The starting design is an 89-residue minibinder that lies against a MoaD/ThiS family protein from a Candidatus Bathyarchaeota archaeon. All structures and binding effects described here come from computed models of the complex, not from experiment.

Target sequence: MIIVRVHFLFNLRSIVGEKEVLLKLENGSTIKDLMRLLIRQYGEKLEKSLRIKDGKSDLSITILVNGRNIDFIKGFETPLFNGDVVSIVPPAGGG

Starting binder sequence: SLNEKDAEELVELFAKVKGIEDKEKVKENLKAVGGDLRELKELVKKLIEKGSKEALAIVKNLINGVESGEMSEDDLETFVEIMKRHLAQ

A model of the two together, with the target as the first chain:
Amino acid sequence: MIIVRVHFLFNLRSIVGEKEVLLKLENGSTIKDLMRLLIRQYGEKLEKSLRIKDGKSDLSITILVNGRNIDFIKGFETPLFNGDVVSIVPPAGGG
Amino acid sequence: SLNEKDAEELVELFAKVKGIEDKEKVKENLKAVGGDLRELKELVKKLIEKGSKEALAIVKNLINGVESGEMSEDDLETFVEIMKRHLAQ
Repeated sequence: MIIVRVHFLFNLRSIVGEKEVLLKLENGSTIKDLMRLLIRQYGEKLEKSLRIKDGKSDLSITILVNGRNIDFIKGFETPLFNGDVVSIVPPAGGG
Repeated sequence: SLNEKDAEELVELFAKVKGIEDKEKVKENLKAVGGDLRELKELVKKLIEKGSKEALAIVKNLINGVESGEMSEDDLETFVEIMKRHLAQ
């Protein structure tokens, strides 16, 4: 098992009700596995905020692992390791 | 005050990264966030000096958050940690 720390920015914080959470994942887990777990725990409201539009990535959401954008690693297949910090940055809203 | 000067300097740093439509609004939004802007300023300087597409994208995300007027002190602290971890790579 690995433990990762997840930060929720802007409107995601109010949806989740926390600025950060600690999550347990199986060894070999990826960002995709993390996102599935988060949607399972926090439900439809979070899912709608993170949903990929029409079967392809909506670049409006930025996901960082230890300050590195996953787009520069392996995207959703980016592997996670114990102690990793994941930041989920939605687009800054229209006000 | 010290936050006034740090906010002014941050706005000028932000302007190096992207166009800022209303510098006075951005300055006031920064002041309203609360917290210590000094560390944020120094990290933004370091990311701009690094100048990579990825480093500048982090700064752009921060700027967009400040422009929105909905950035919290907790959001600011999270950006500080993001920037520290990025620079530690």

The binder's fifth helix runs across the target's strands. Its Thr78, Phe79 and Ile82 cover a patch formed by target His7, Leu9, Phe10, Leu64 and Ser87, while Asp75 and Glu81 form salt bridges with target Arg13 and Arg5. Farther along, binder Arg85, His86 and Gln89 meet the target loop from Asn66 to Arg68, and Glu54 on the fourth helix pairs with that arginine. Each mutant is compared with the working design, the best one found so far.

With threonine in place of Lys60, predicted binding is unchanged. Neither side chain at this fourth-helix position makes lasting contact with the target, and the starting sequence remains the working design.

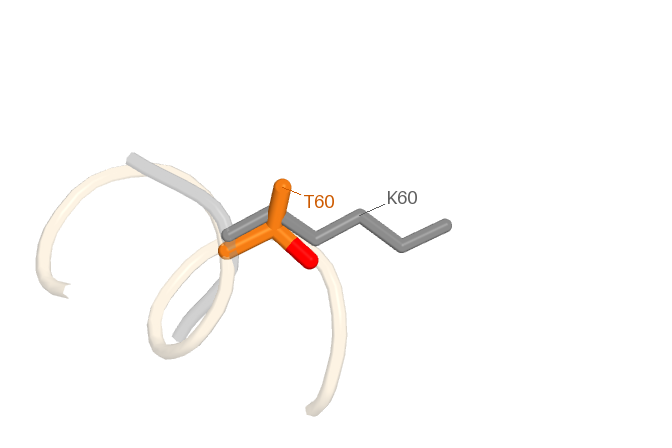
Threonine in place of Lys60, with the old side chain gray and the new one orange; target residues, blue in the close-ups, are too distant to appear. Dashes in these pictures mark polar contacts in a single prediction; the text follows the consensus of the predictions, so the two can differ.

Threonine in place of Ser52, together with alanine in place of Asn61, Ser68 and Met71, is expected to enhance affinity. Position 52 stays clear of the target, and Ala68 gives up a faint contact. Ala61 grazes target Phe10 and Val89 instead of Thr62, while Ala71 covers less of Phe10 than methionine does. Binder Asp75 gains contact with target Leu9. Smaller side chains may let the helices settle better, but no single swap can be credited. All four enter the working design.

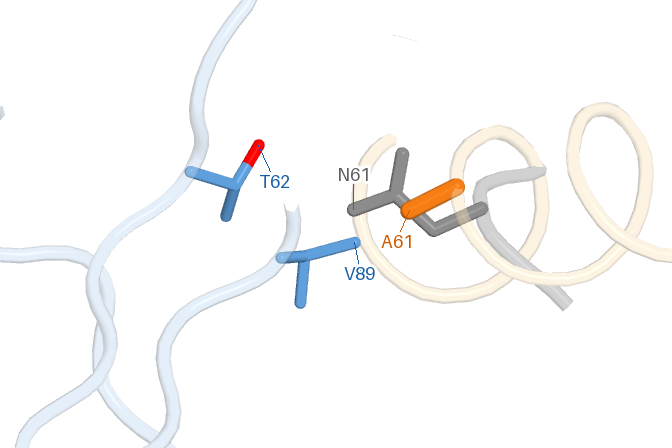
Alanine in place of Asn61, with target Thr62 and Val89.

A mutant with methionine in place of Ala68, glutamate in place of Asp75, isoleucine in place of Thr78 and lysine in place of Glu81 is strongly disfavored by the calculation. Met68 reaches target Pro90 and Pro91, and Glu75 preserves the aspartate's polar bonds. However, Ile78 sits only loosely on target His7 and Leu9, and Lys81 loses the salt bridge to target Arg5. Putting a positive charge near that arginine may be part of the cost.

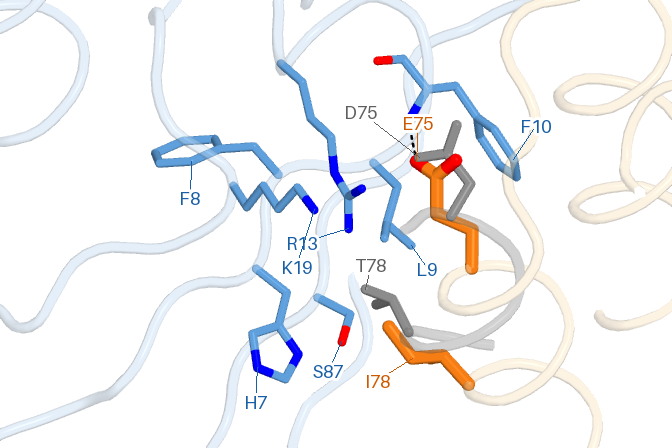
Glutamate in place of Asp75 and isoleucine in place of Thr78, among target His7, Leu9, Phe10 and Arg13.

Histidine in place of Glu54, tyrosine in place of Asp74, tryptophan in place of Thr78 and leucine in place of Gln89 leave predicted binding about the same. The binder shifts, losing its salt bridges to target Arg68 and Arg5 and the contacts of position 89. In exchange, Tyr74 and Trp78 lie against target Leu9 and hydrogen-bond to target His7 and Ser87, respectively. The new aromatic contacts may offset the losses, and the working design stands.

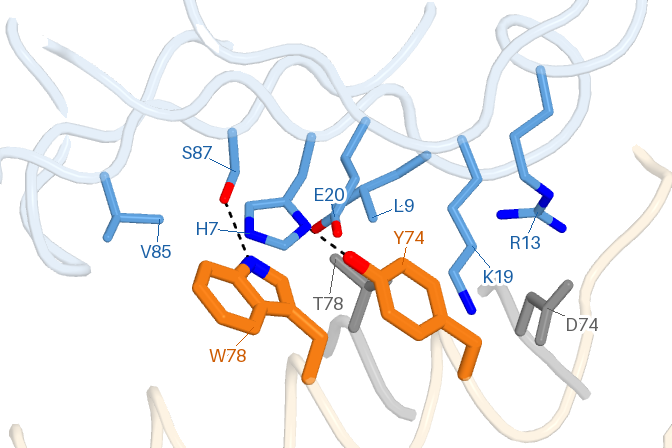
Tryptophan in place of Thr78 and tyrosine in place of Asp74, near target His7, Leu9, Lys19 and Ser87.

Combining alanine in place of Glu54 and Glu81, leucine in place of Ile58 and tyrosine in place of Phe79 is predicted to be very harmful. The model cannot place this binder reliably, so its contacts are unknown. The swaps remove the acidic partners of target Arg68 and Arg5 and add a hydroxyl to the ring that covered target Leu9 and Phe10. Any of these could contribute.

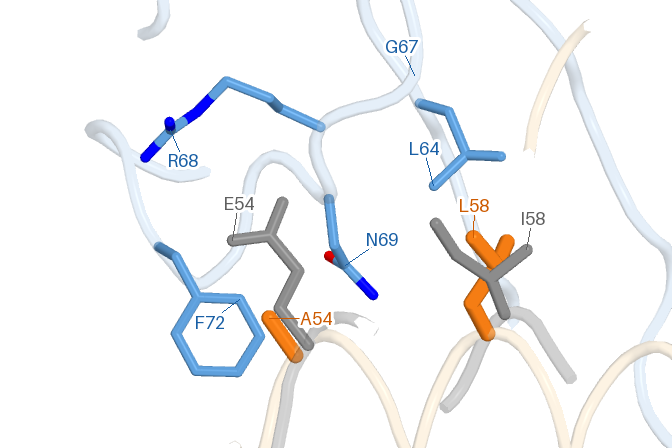
Alanine in place of Glu54 and leucine in place of Ile58, with target Leu64, Arg68, Asn69 and Phe72.

On its own, leucine in place of Ile58 is expected to reduce affinity. A light touch on target Gly67 becomes a light touch on target Leu64, which hardly explains the result. The differently branched side chain may fit less well within the binder. Isoleucine stays.

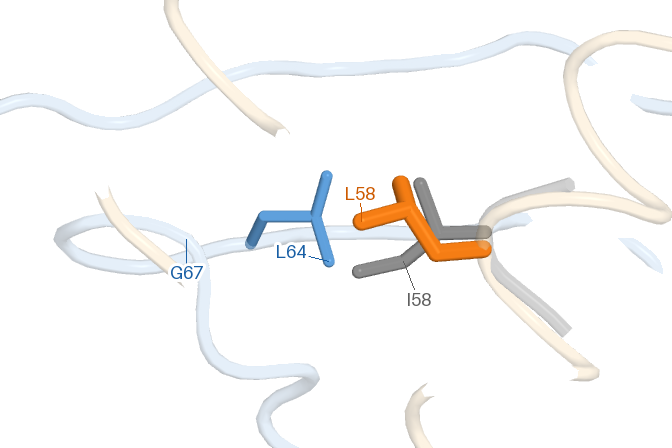
Leucine in place of Ile58, beside target Leu64 and Gly67.

Predicted binding is improved by methionine in place of Arg85. The arginine rests against target Asn66 and Val85 but holds its positive charge close to target Arg5. Methionine keeps both contacts with a flexible, uncharged side chain, so relief of repulsion is the likely benefit. Met85 joins the working design.

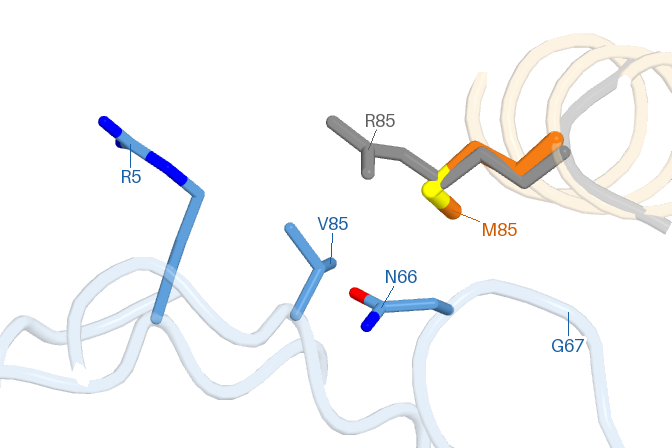
Methionine in place of Arg85, with target Arg5, Asn66, Gly67 and Val85.

Leucine in place of Ile58, aspartate in place of Glu70, isoleucine in place of Asp75 and valine in place of Ile82 are together expected to reduce affinity sharply. Asp70 still meets target Phe10, but Ile75 can form neither the salt bridge to target Arg13 nor the hydrogen bond to the Phe10 backbone. The shorter Val82 only skims target Leu64 and Ser87. These losses plausibly add to the cost already seen for Leu58.

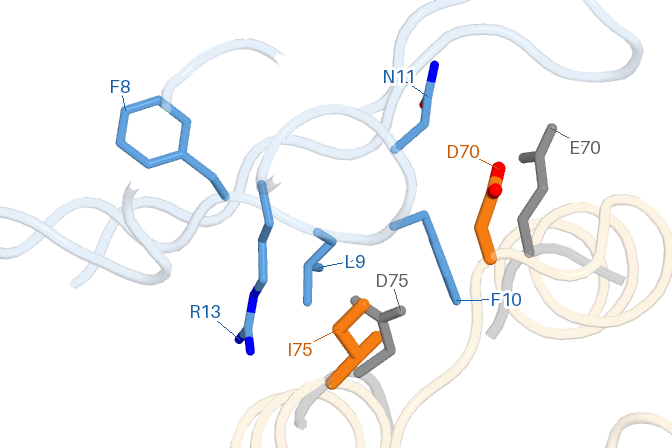
Isoleucine in place of Asp75 and aspartate in place of Glu70, along target Phe8 to Asn11 and Arg13.

Threonine in place of Lys60, now in the design carrying Met85, is predicted to be harmless. The position again has no stable partner on the target, and lysine is retained.

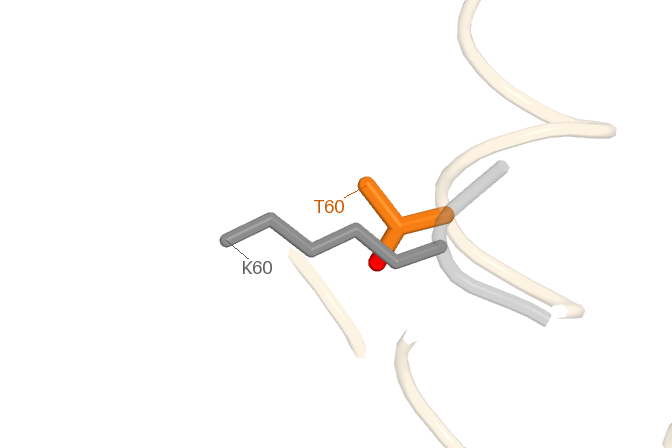
Threonine in place of Lys60, with no target residue near enough to draw.

The calculation strongly disfavors a mutant with methionine in place of Glu54, alanine in place of Glu77, phenylalanine in place of Met85 and isoleucine in place of His86. No dependable binding arrangement emerges. Position 77 had little contact to lose, but the new side chains at 54 and 86 cannot supply the salt bridge to target Arg68 or the hydrogen bonds to the backbone of target Asn69 and Gly67. That loop may be left poorly anchored.

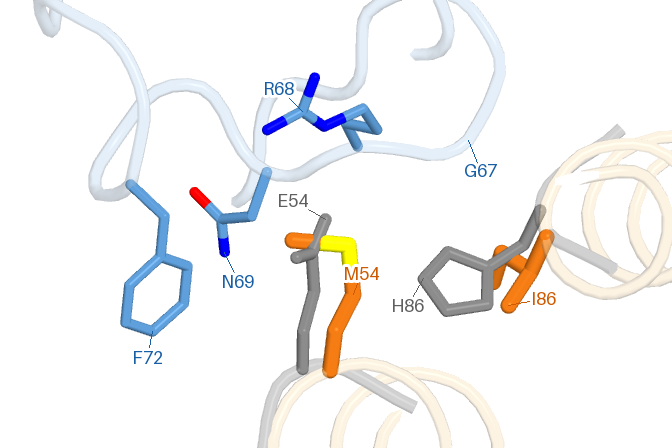
Methionine in place of Glu54 and isoleucine in place of His86, around target Gly67, Arg68, Asn69 and Phe72.

Methionine in place of Ala57 is predicted to be helpful. Alanine at this fourth-helix site makes no consistent contact, whereas the longer side chain lies against target Phe72. Covering that ring probably outweighs the loss of a hydrogen bond between binder Ser72 and target Arg13. The working design takes on Met57.

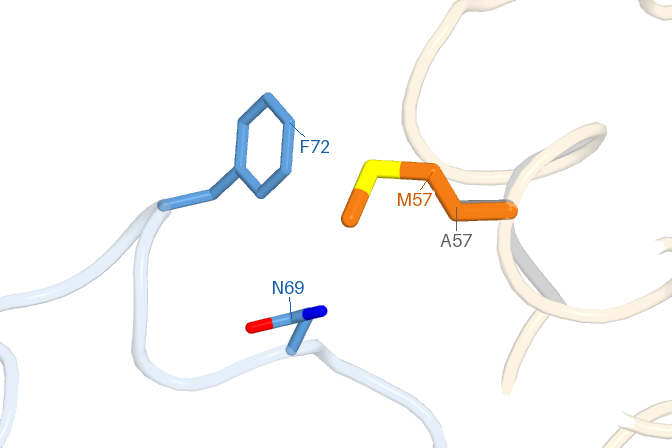
Methionine in place of Ala57, beside target Asn69 and Phe72.

Threonine in place of Lys60 and Ile63, phenylalanine in place of Ala71 and proline in place of Val80 make no appreciable difference to predicted binding. Of these, only the loop residue Phe71 engages the target, resting on Phe10. Binder Glu77 gains a salt bridge to target Lys19, while Asp75 loses contact with target Leu9. With no net gain, the swaps are left behind.

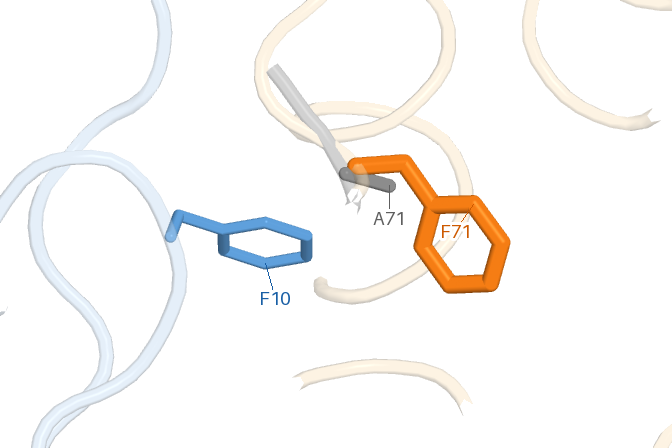
Phenylalanine in place of Ala71, next to target Phe10.

Predicted binding is reduced with arginine in place of Glu70, glutamine in place of Asp74, tyrosine in place of Glu81 and methionine in place of Ile82. Arg70 adds hydrogen bonds to the backbone of target Pro91 and Ala92, and Met82 keeps the isoleucine's partners. Position 74, however, loses its backbone hydrogen bond to target Arg13, and Tyr81 trades the Arg5 salt bridge for contact with target His7 and Val85. The new interactions apparently do not repay the old.

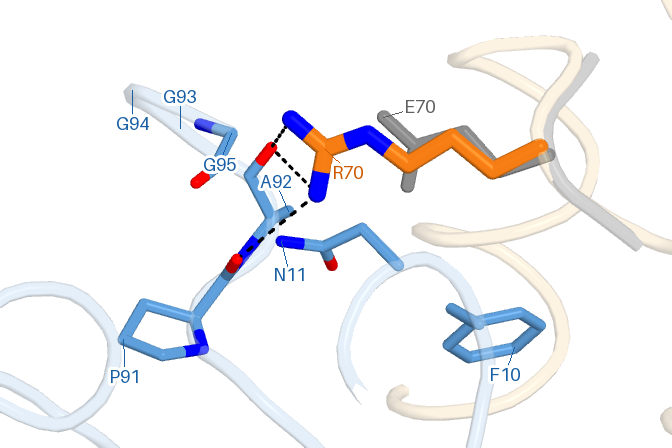
Arginine in place of Glu70, with target Phe10, Asn11, Pro91 and Ala92.

A mutant carrying proline in place of Asp74, arginine in place of Glu81 and Ile82, and phenylalanine in place of Met85 is expected to lose much of its affinity. The binder moves, and positions 74, 81 and 85 all disengage. Arg82 leaves target Leu64 and Ser87 to hydrogen-bond with target Thr62, and binder Glu54 loses contacts with target Arg68 and Asn69. Added positive charge probably suits this arginine-flanked surface poorly.

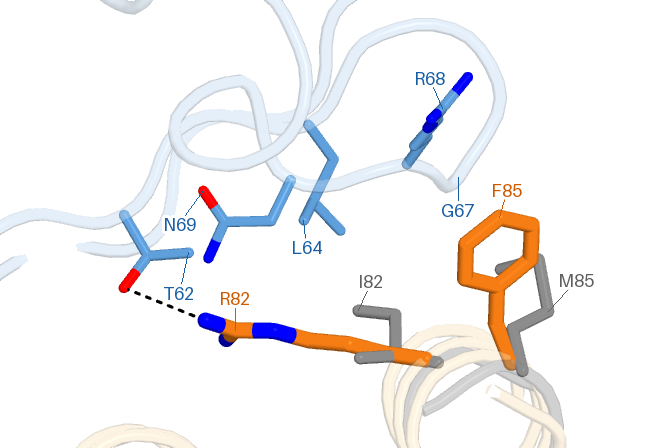
Arginine in place of Ile82 and phenylalanine in place of Met85, with the old binder laid onto the new pose near target Thr62, Leu64 and Arg68.

Asparagine in place of Ile82 is neither favored nor disfavored by the calculation. Similar in size to isoleucine, it keeps contact with target Leu64 and adds hydrogen bonds to target Ser87 and the Gly67 backbone. A polar group seems acceptable here when it finds partners. The working design keeps isoleucine.

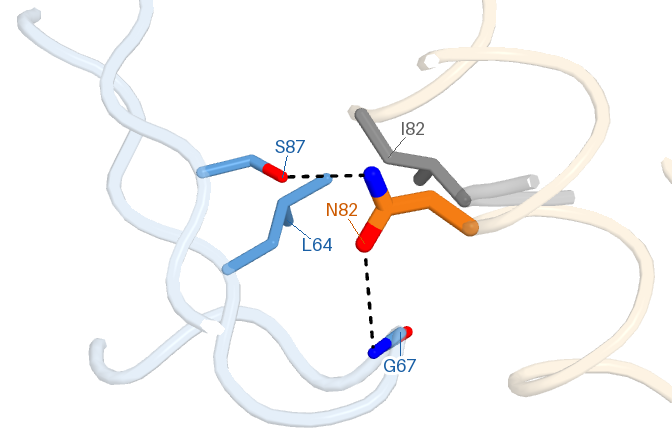
Asparagine in place of Ile82, among target Leu64, Gly67 and Ser87.

Aspartate in place of Glu54, alanine in place of Gly65, valine in place of Thr78 and phenylalanine in place of His86 greatly reduce predicted binding. In a shifted pose, Ala65 meets target Phe10, but the shorter Asp54 loses target Arg68 and Phe72 while still bonding to Asn69. Val78 and Phe86 forfeit hydrogen bonds to target Arg13 and Gly67, and binder Lys53 and Met57 slip off Phe72. The damage appears to be spread across the interface.

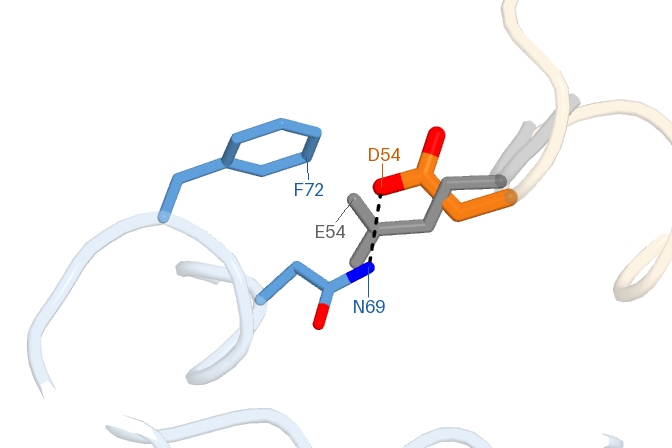
Aspartate in place of Glu54, with the old binder laid onto the new pose beside target Asn69 and Phe72.

Lysine in place of Met57, asparagine in place of Glu70, phenylalanine in place of Ala71 and isoleucine in place of Thr78 are predicted to be harmless as a set. Lys57 still lies on target Phe72, presumably through its long hydrocarbon stem, and positions 70 and 71 stay near target Phe10. Ile78 covers target His7 and Leu9 but loses the hydrogen bond to Arg13, which binder Ser72 now contacts instead. None of the swaps is carried forward.

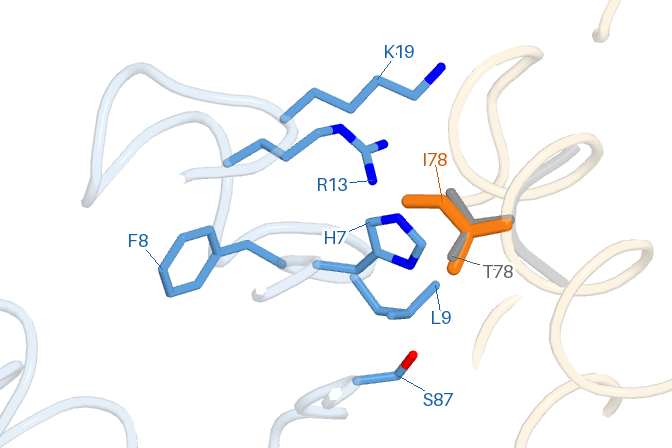
Isoleucine in place of Thr78, with target His7, Leu9, Arg13 and Lys19.

With glycine in place of Glu70, predicted binding is unchanged. Removing this loop side chain ends its contact with target Phe10, which suggests that the contact contributes little.

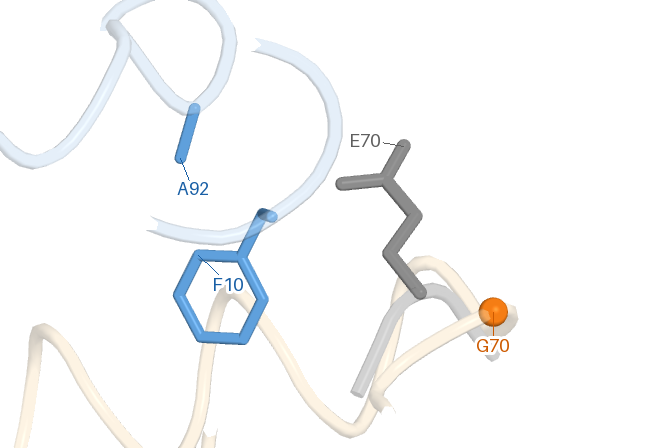
Glycine in place of Glu70, near target Phe10 and Ala92.

Aspartate in place of Glu70 is expected to leave affinity as it is. The shorter acid keeps both the charge and the contact with target Phe10, and the working design retains glutamate.

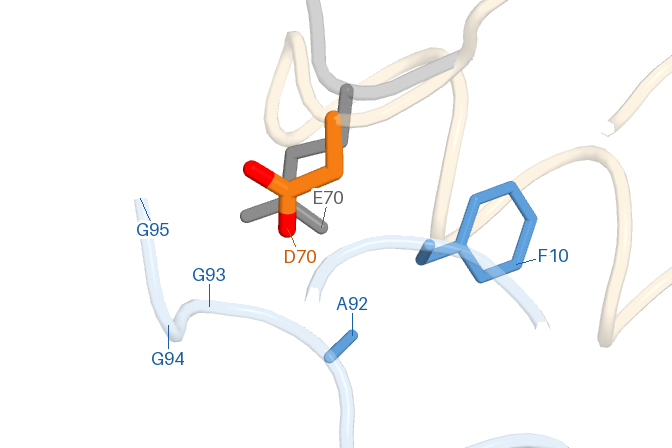
Aspartate in place of Glu70, with target Phe10 and Ala92 to Gly95.

The best design overall therefore carries Thr52, Met57, Ala61, Ala68, Ala71 and Met85. Its interface is modelled with confidence, and its predicted binding is far better than that of the starting design.

Final binder sequence: SLNEKDAEELVELFAKVKGIEDKEKVKENLKAVGGDLRELKELVKKLIEKGTKEALMIVKALINGVEAGEASEDDLETFVEIMKMHLAQ

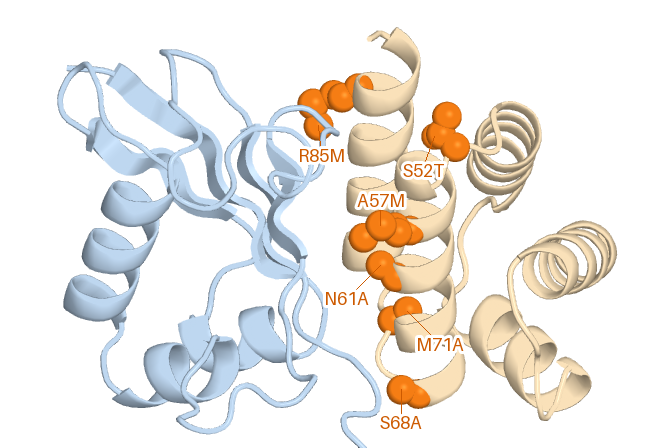
The final complex, with the target pale blue, the binder pale orange and the side chains that differ from the start as orange spheres.

For this target, the predictions favor a helix that covers the strand surface with uncharged side chains and places acids at its edges. Binder Thr78 and Phe79 cover target His7, Leu9 and Phe10, and position 78 can take larger residues in some combinations. Position 82, against target Leu64 and Ser87, accepts isoleucine or a hydrogen-bonded asparagine. The clearest single gains are methionine at 85, which removes a positive charge near target Arg5, and methionine at 57, which reaches target Phe72.

Around this center, the predictions favor keeping Asp75 for target Arg13 and the Phe10 backbone, Glu81 for target Arg5, and His86 for the Gly67 backbone. Every mutant altering one of these is disfavored, although each carries other swaps too. Glu54 suits target Arg68 and Asn69, yet its salt bridge and that of Glu81 can be spared in a mutant that gains aromatic contacts elsewhere. Positions 60 and 70 tolerate substitution with little predicted effect. The calculations argue against leucine at 58, positive charge near target Arg5, and removing several polar anchors without supplying new contacts.